# Mutating a nanobody against an AraC/XylS-type helix-turn-helix domain

The binder covers a largely helical surface of an HTH AraC/XylS-type domain-containing protein from Flavobacteriaceae, where acidic side chains flank hydrophobic ones. All structures and outcomes described here are model predictions, and none has been measured.

Target sequence: MFPSSEVTTNNIDEIFLDKATKIIVNNISDVDFKQEDLLKEMGIGRSQLYRKINSLTGNNPSYFIRTIRLRYASDLLVQNKYSIKEVTHLSGFNSTAYFSKTFRELFNVTPSEYIEQHKKETE

Starting nanobody: QVQLVESGGGLVQAGGSLKVSCAASGRTFSNYSMAWFRQAPGKEREFVSGINWLGRTLYADSVKGRFTISRDNTKNTVSLQMDSLKPEDTAVYYCAAGGLYGVSVSDPNDMAYWGQGTQVTVSS

Predicted starting complex, target first:
Amino acid sequence: MFPSSEVTTNNIDEIFLDKATKIIVNNISDVDFKQEDLLKEMGIGRSQLYRKINSLTGNNPSYFIRTIRLRYASDLLVQNKYSIKEVTHLSGFNSTAYFSKTFRELFNVTPSEYIEQHKKETE
Amino acid sequence: QVQLVESGGGLVQAGGSLKVSCAASGRTFSNYSMAWFRQAPGKEREFVSGINWLGRTLYADSVKGRFTISRDNTKNTVSLQMDSLKPEDTAVYYCAAGGLYGVSVSDPNDMAYWGQGTQVTVSS
């Protein structure tokens, strides 16, 4: 018997987060995808999802989904192929106003400012 | 589109310390999970330590307690402080960055960008 409990526990947590993130990304543009859909895809109960996501990220599952959407949006913004309205919808937001507000909360800049920052960085 | 450049490798005696650093260019550093991997001659590349974009750190069992990963967002660097070095730590150390959507730092197949590596040699 030889289990490495510390490494095994950390790897299980990492696998859990990657599975959750993959499911969210696979449904990223579906504005109706919610935490209930995530728990169904994960095959777990609501309290287990809440406990695991909260303990691993410090946030509830809805905030975690939104964070993934915002990071997905940030990748689209720097491609310079899409308007802010297009990025909003491609990343699963209904409202450009809400998208811009929550983007600023996460990145400390507006989507327009983020684009400008990355024009400099890609040159 | 991300470039990663390692530095700080070298030769050190067993029991000594060394710090390796990785500078990132061409992107917003804070969006990415970052990791260190190493490869000794004749062996597969193995995970050493990582810090994901959620801020969680992870260490391989073989280095836990001896190595410390850190990041500096003002310099766009990730560093690995290596203390109590052993000859078994001899390897080329690679900096890696994950994709924007990944949290995993421990699987080399999840890394999107790789540095060229820096040699660390620990003499007995």
């Amino acid at each position: 018997m030889f289990p490495s409990s510390e490494v095994t526990t950390n790897n299980i947590d990492e696998i859990f987060l990657d599975k959750a993130t993959k499911i969210i990304v696979n449904n990223i543009s579906d504005v109706d995808f919610k935490q209930e859909d995530l728990l169904k895809e994960m095959g777990i109960g609501r309290s287990q999802l809440y406990r695991k996501i909260n303990s691993l990220t410090g946030n509830n599952p809805s905030y975690f989904i939104r964070t993934i959407r915002l990071r997905y949006a940030s990748d689209l913004l720097v491609q310079n192929k899409y308007s802010i309205k297009e990025v909003t919808h491609l990343s699963g937001f209904n409202s450009t106003a809400y998208f811009s507000k929550t983007f600023r909360e996460l990145f400390n800049v507006t989507p327009s400012e983020y684009i400008e920052q990355h024009k400099k960085e890609t040159e | 589109q991300v470039q990663l450049v390692e530095s700080g490798g070298g030769l050190v005696q067993a029991g000594g310390s060394l710090k390796v650093s990785c500078a990132a260019s061409g992107r917003t550093f804070s969006n990415y999970s970052m990791a260190w991997f190493r490869q000794a001659p004749g062996k597969e590349r193995e995970f050493v330590s990582g810090i994901n974009w959620l801020g969680r750190t992870l260490y391989a069992d073989s280095v836990k307690g001896r190595f410390t990963i850190s990041r500096d967002n003002t310099k766009n660097t990730v560093s690995l402080q290596m203390d109590s070095l052993k000859p078994e730590d001899t390897a080329v150390y690679y900096c890696a960055a994950g994709g924007l959507y990944g949290v995993s730092v421990s699987d080399p197949n999840d890394m999107a960008y790789w540095g060229q590596g820096t040699q660390v040699t620990v003499s007995s």

Numbering is sequential along each chain, with no antibody scheme. Mutated residues belong to the binder and their contact partners to the target. Each variant is built on and compared with the incumbent, the best design so far.

## T to Y at position 28, S to G at 104

In CDR1, T28 rests against H118 and hydrogen-bonds to it through the backbone. In CDR3, S104 lies against E14, with a backbone bond to D18. All told, this variant is predicted to bind more weakly. No reliable pose emerges; tyrosine's bulk or glycine's flexibility could be responsible.

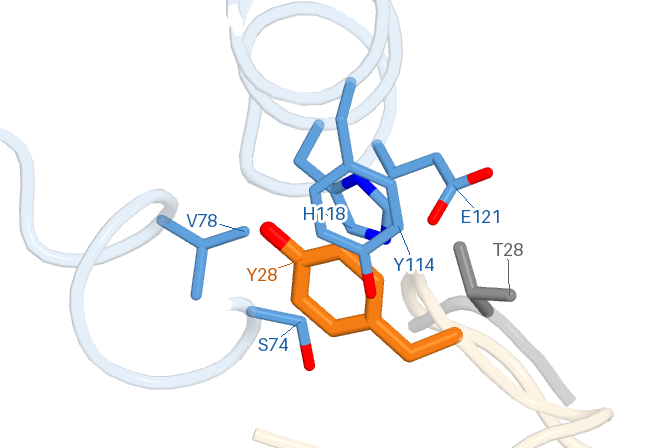
Position 28, T (gray, old) to Y (orange, new), overlaid on the incumbent's pose near target V78, Y114 and H118 (blue). Here and below, any dashes link polar atoms that lie close in one sampled model; the description keeps to bonds found in a majority of the models.

## R to Q at position 27, N to R at 31, S to H at 106

R27 grazes H118 and E121, N31 hydrogen-bonds to R71, and S106 bonds to E14 through backbone and side chain. The modelled hold on the target is looser, and the binder's placement is uncertain. An arginine facing target R71 may be repelled.

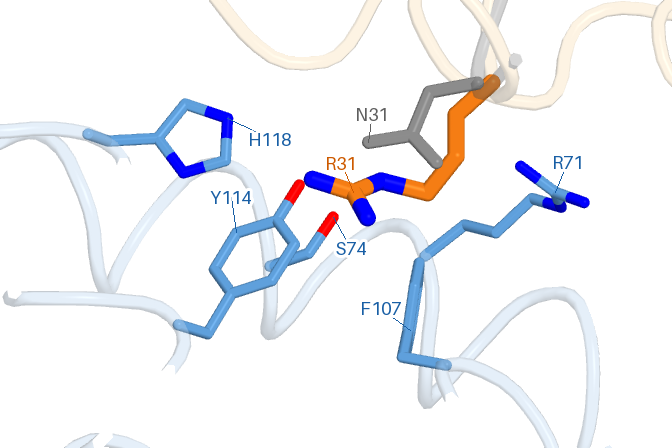
N to R at position 31, overlaid near target R71 and S74.

## N to D at position 31, W to Y at 53

N31 bonds to R71, while W53 in CDR2 lies across T67, I68 and R71. Predicted binding deteriorates, with no dependable pose. Aspartate might be expected to suit R71, but it loses asparagine's hydrogen-bond donor, and tyrosine offers less surface than tryptophan.

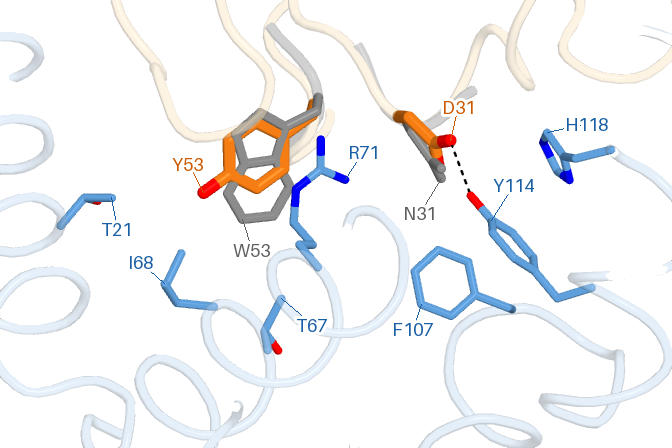
N to D at position 31 and W to Y at 53, with target T67, I68 and R71.

## R to V at position 56, S to N at 104

R56 leans on target L56, and S104 meets E14 and D18. This variant is expected to bind more weakly. Without a trustworthy pose, contacts cannot say which mutation matters.

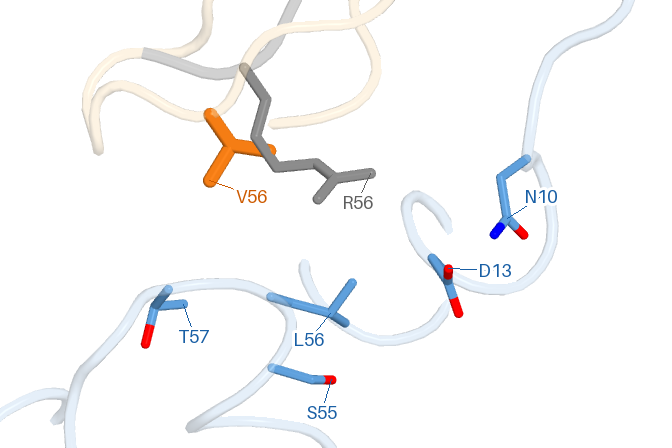
R to V at position 56, with target D13 and L56.

## S to T at position 33, R to N at 56, V to L at 105

S33 has no stable partner, R56 touches target L56, and the V105 backbone bonds to E14. The computed effect is a looser hold. The complex is poorly defined, and the cause remains open.

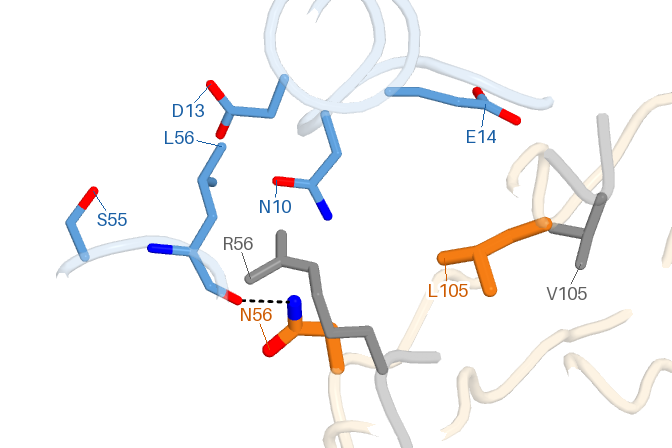
R to N at position 56 and V to L at 105, with target E14 and L56.

## G to S at position 26, W to Q at 53, L to D at 58

G26 brushes E121, W53 covers T67, I68 and R71, and L58 touches N10. Binding worsens in the prediction, which yields no credible arrangement. Replacing two hydrophobic side chains with polar ones plausibly sacrifices packing.

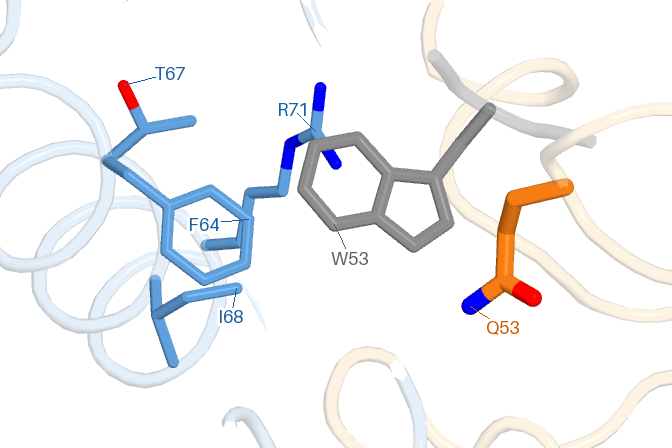
W to Q at position 53, with target T67, I68 and R71.

## R to W at position 56, D to K at 110

R56 contacts target L56, while D110 sits near the like-charged D18. Overall, this variant is predicted to bind about as well as the incumbent, which stays. W56 spreads over T9, L17, L56 and T57, and K110 forms a salt bridge with D18. Binder L54, however, loses T57 and F64, perhaps cancelling these gains.

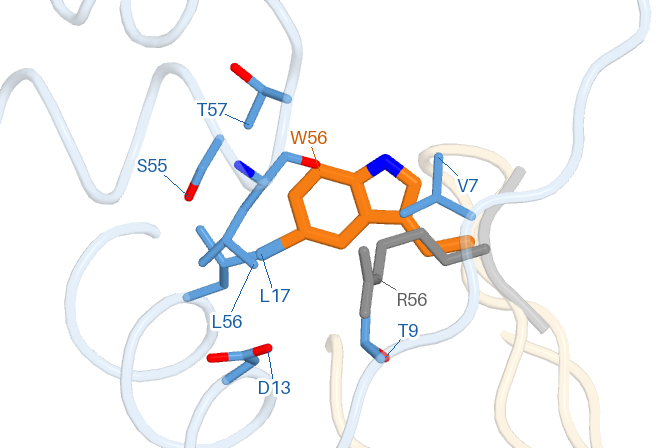
R to W at position 56, with target T9, L17, L56 and T57.

## T to S at position 28, Y to P at 101, S to D at 106

T28 meets H118, Y101 lies against Y72 and D75 and bonds to the latter, and S106 bonds to E14. The predicted grip loosens, leaving no settled pose. Proline may distort CDR3, and aspartate may repel E14.

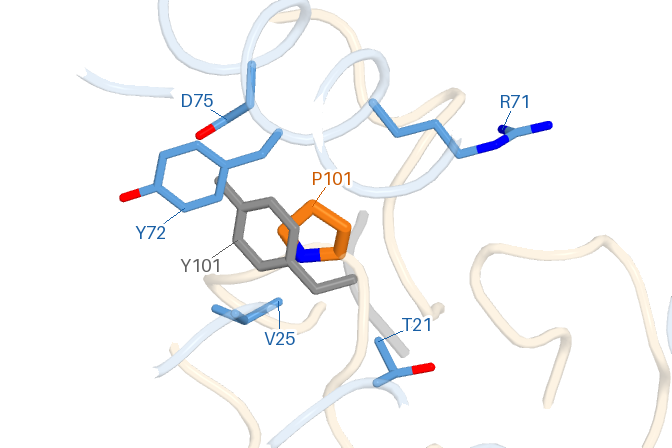
Y to P at position 101, with target Y72 and D75.

## Y to H at position 101, V to K at 103, S to D at 106

Y101 engages Y72 and D75, and S106 engages E14. V103 rests on L17, its backbone bonded to D18. Modelled binding declines, and placement is unreliable. Lysine may suit the nonpolar L17 poorly, although aspartate at 106 is again a suspect.

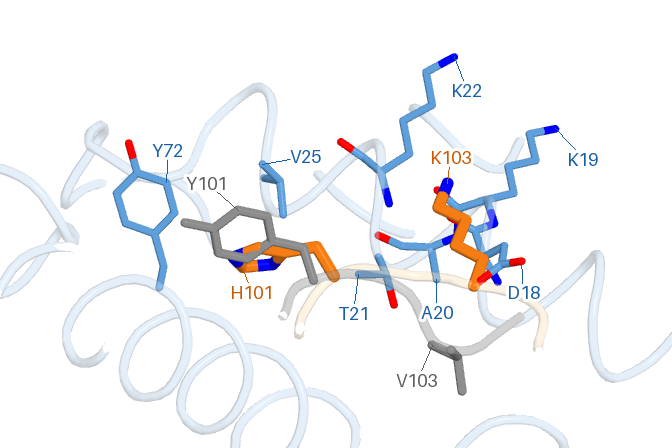
Y to H at position 101 and V to K at 103, overlaid near target D18, T21 and Y72.

## R to V at position 56, S to K at 106

R56 borders target L56, and S106 hydrogen-bonds to E14. Taken together, the mutations are predicted to weaken binding. No convincing pose results, so a charge complementary to E14 appears insufficient, at least alongside valine at 56.

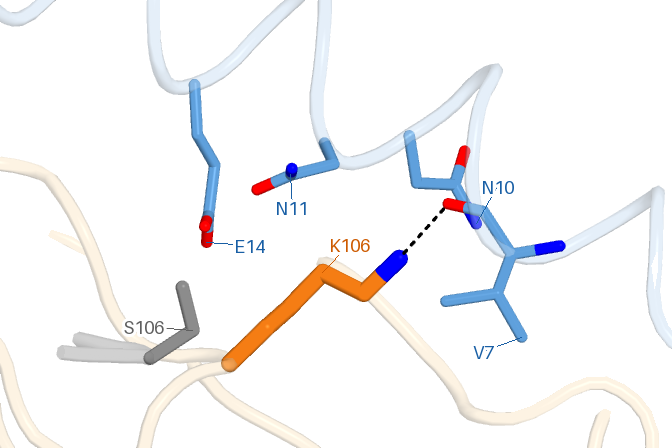
S to K at position 106, with target N11 and E14.

## S to H at position 30, L to P at 58

S30 only skims R71, and L58 touches N10. The computed hold is neither clearly tighter nor looser, so the incumbent remains. H30 contacts F107 and Y114, bonding to Y114 and, through its backbone, to R71. P58 merely grazes E14, so a gain in one loop may offset a loss in the other.

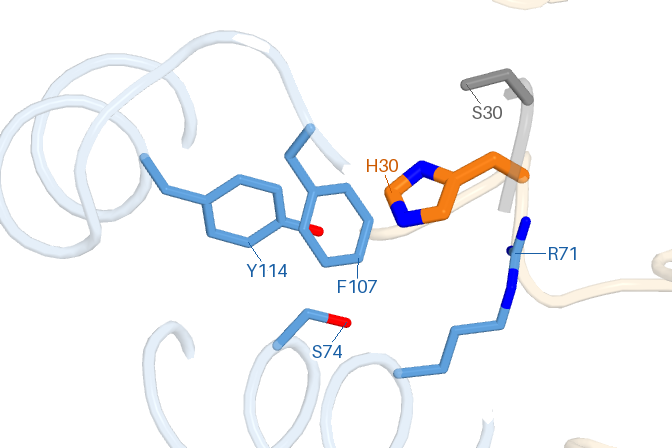
S to H at position 30, with target R71, F107 and Y114.

## T to H at position 28, L to F at 54, R to I at 56

T28 meets H118, L54 rests on T57 and F64, and R56 touches target L56. Predicted binding holds steady, and the mutations are not kept. H28 bonds to D75 and touches V78, F54 lies against F64 and I68, and I56 meets T57. This hydrophobic patch seems to accept alternative nonpolar side chains.

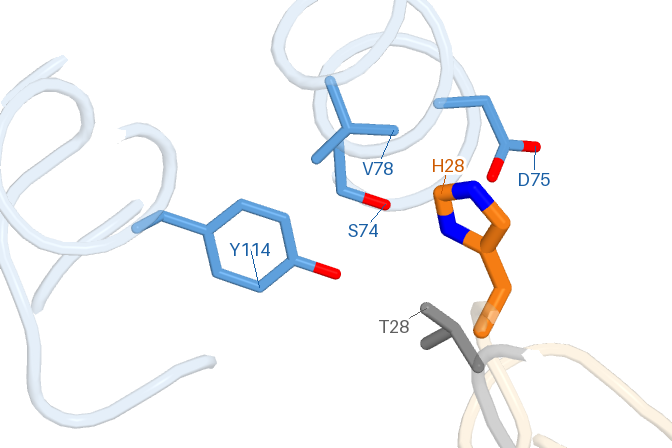
T to H at position 28, the incumbent overlaid on the new pose, with target D75 and V78.

## V to M at position 103, S to T at 104

V103 contacts L17 and S104 contacts E14, and both backbones bond to D18. All told, this variant is predicted to bind far more strongly, and it becomes the incumbent. M103 keeps its bond and lies against both L17 and D18. T104 loses its bond but touches E14 and D18, and binder D110 no longer crowds D18. Fuller packing along this helix is a likely reason, though neither mutation is tested alone.

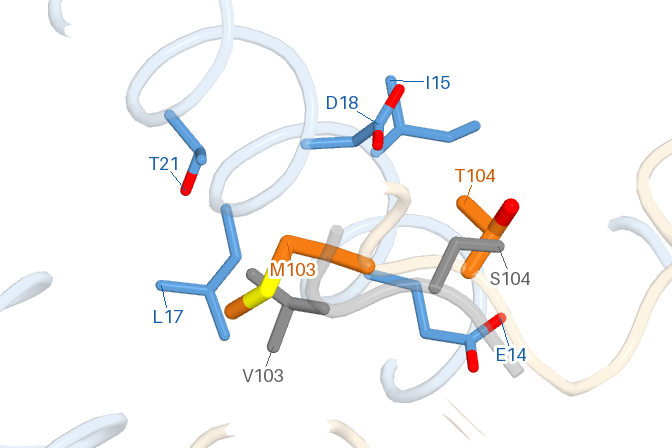
V to M at position 103 and S to T at 104, with target E14, L17 and D18.

## N to Y at position 31, L to S at 58, S to H at 106

In the new incumbent, N31 bonds to S74, D75 and the R71 backbone, L58 touches N10 and E14, and S106 bonds to E14. The modelled hold becomes much looser, with no reliable pose. Larger rings may not fit where two small polar residues made hydrogen bonds.

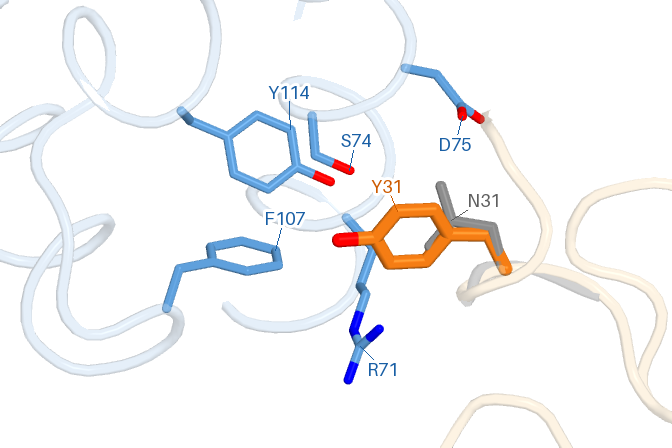
N to Y at position 31, overlaid near target R71, S74 and D75.

## T to V at position 28, Y to E at 101

T28 and Y101 both bond to D75, and Y101 also touches Y72. Expected binding is about unchanged, and the incumbent stands. The pose shifts: V28 meets V78, Y114 and H118, while E101 touches V25 and forms a backbone-to-backbone bond with K22. These contacts may compensate for lost bonds to D75, including that of binder N31.

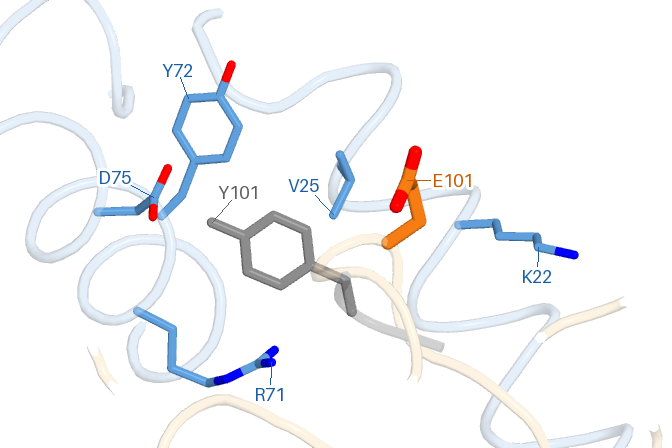
Y to E at position 101, with target K22, V25 and D75.

## L to Y at position 54, G to A at 102, T to S at 104

L54 rests on F64, G102 grazes D18, and T104 lies against E14 and D18. This variant is predicted to bind far more weakly. Y54 touches T57 instead of F64, A102 adds little, and S104 scarcely reaches either acidic residue. Thinner packing at both sites may explain the decline.

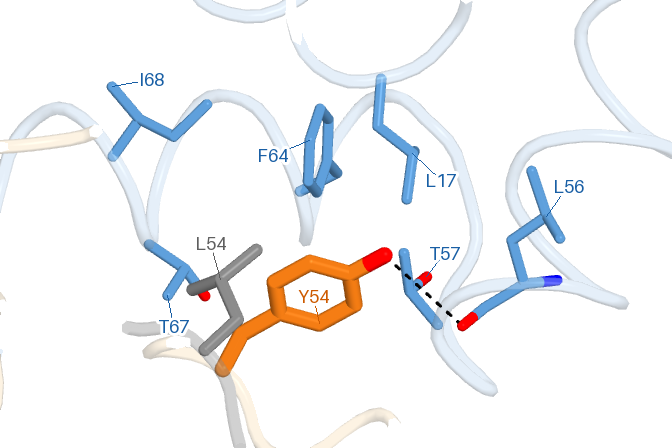
L to Y at position 54, with target T57 and F64.

## L to R at position 54, M to A at 103

L54 contacts F64, and M103 covers L17 and D18. The computed grip is much looser, and no dependable pose emerges. A charge beside F64 and a shortened side chain at L17 probably both cost hydrophobic contact.

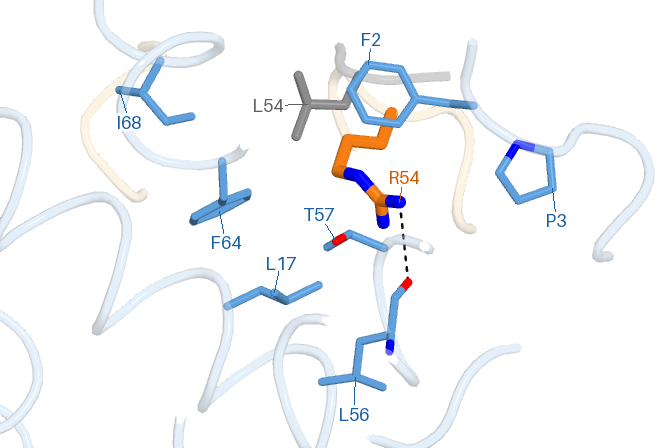
L to R at position 54, with target T57, F64 and I68.

## R to K at position 27, T to N at 104, V to T at 105

R27 bonds to the V78 backbone, T104 touches E14 and D18, and the V105 backbone bonds to E14. Predicted binding improves greatly, and this variant becomes the incumbent. K27 lies against V78 and H118, N104 still meets E14 and D18, and T105 has no stable partner.

The pose shifts. Binder R56 gains a salt bridge with E14, L58 reaches N11 and L100 reaches R71, while Y101 leaves Y72 and D75, and S106 loses its backbone bond to E14. This reseating may matter more than any one side chain, especially as N104 also occurs in an earlier variant with weaker predicted binding.

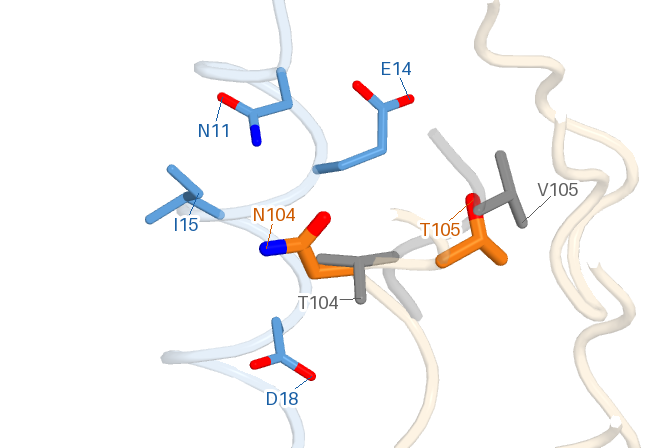
T to N at position 104 and V to T at 105, with target E14 and D18.

## What the target asks of a binder

The best design carries K27, M103, N104 and T105. Its modelled interface is confident, and it is predicted to bind far better than the starting nanobody.

Final sequence: QVQLVESGGGLVQAGGSLKVSCAASGKTFSNYSMAWFRQAPGKEREFVSGINWLGRTLYADSVKGRFTISRDNTKNTVSLQMDSLKPEDTAVYYCAAGGLYGMNTSDPNDMAYWGQGTQVTVSS

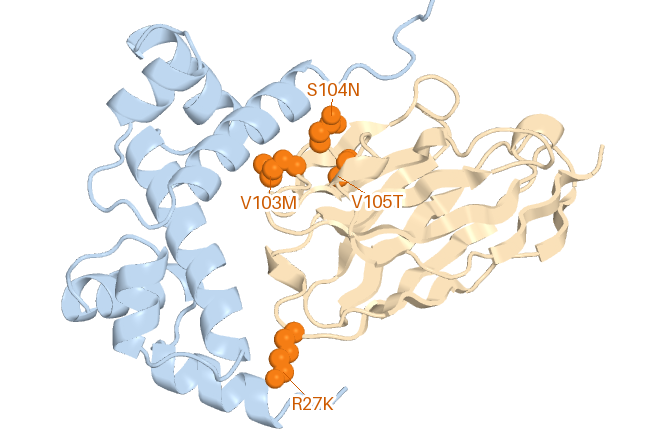
The final complex, with the target pale blue, the binder pale orange and the mutated side chains as orange spheres.

Because mutations arrive in groups, the preferences are inferences. The predictions favor a long nonpolar side chain at binder position 103, covering target L17, D18 and T21 while its backbone bonds to D18. Beside it, threonine or asparagine at 104 packs against E14 and D18. They also favor keeping binder W53 over I68 and R71, leucine or phenylalanine at 54, and N31 bonded to R71, S74 and D75.

In the final pose, binder R56 pairs with target D13 and E14, S106 bonds to N11, and Y101 lies against K22 and V25 and bonds to N26. Framework residues F47 and D61 add contacts with target T9 and T8. Binder positions 28, 56, 58 and 101 each tolerate some replacements, but extra contacts alone do not ensure better predicted binding.

The predictions argue against replacing binder N31, W53 or S106, against lysine or alanine at 103, and against tyrosine or arginine at 54. Every variant containing such a mutation is computed to bind more weakly than its incumbent.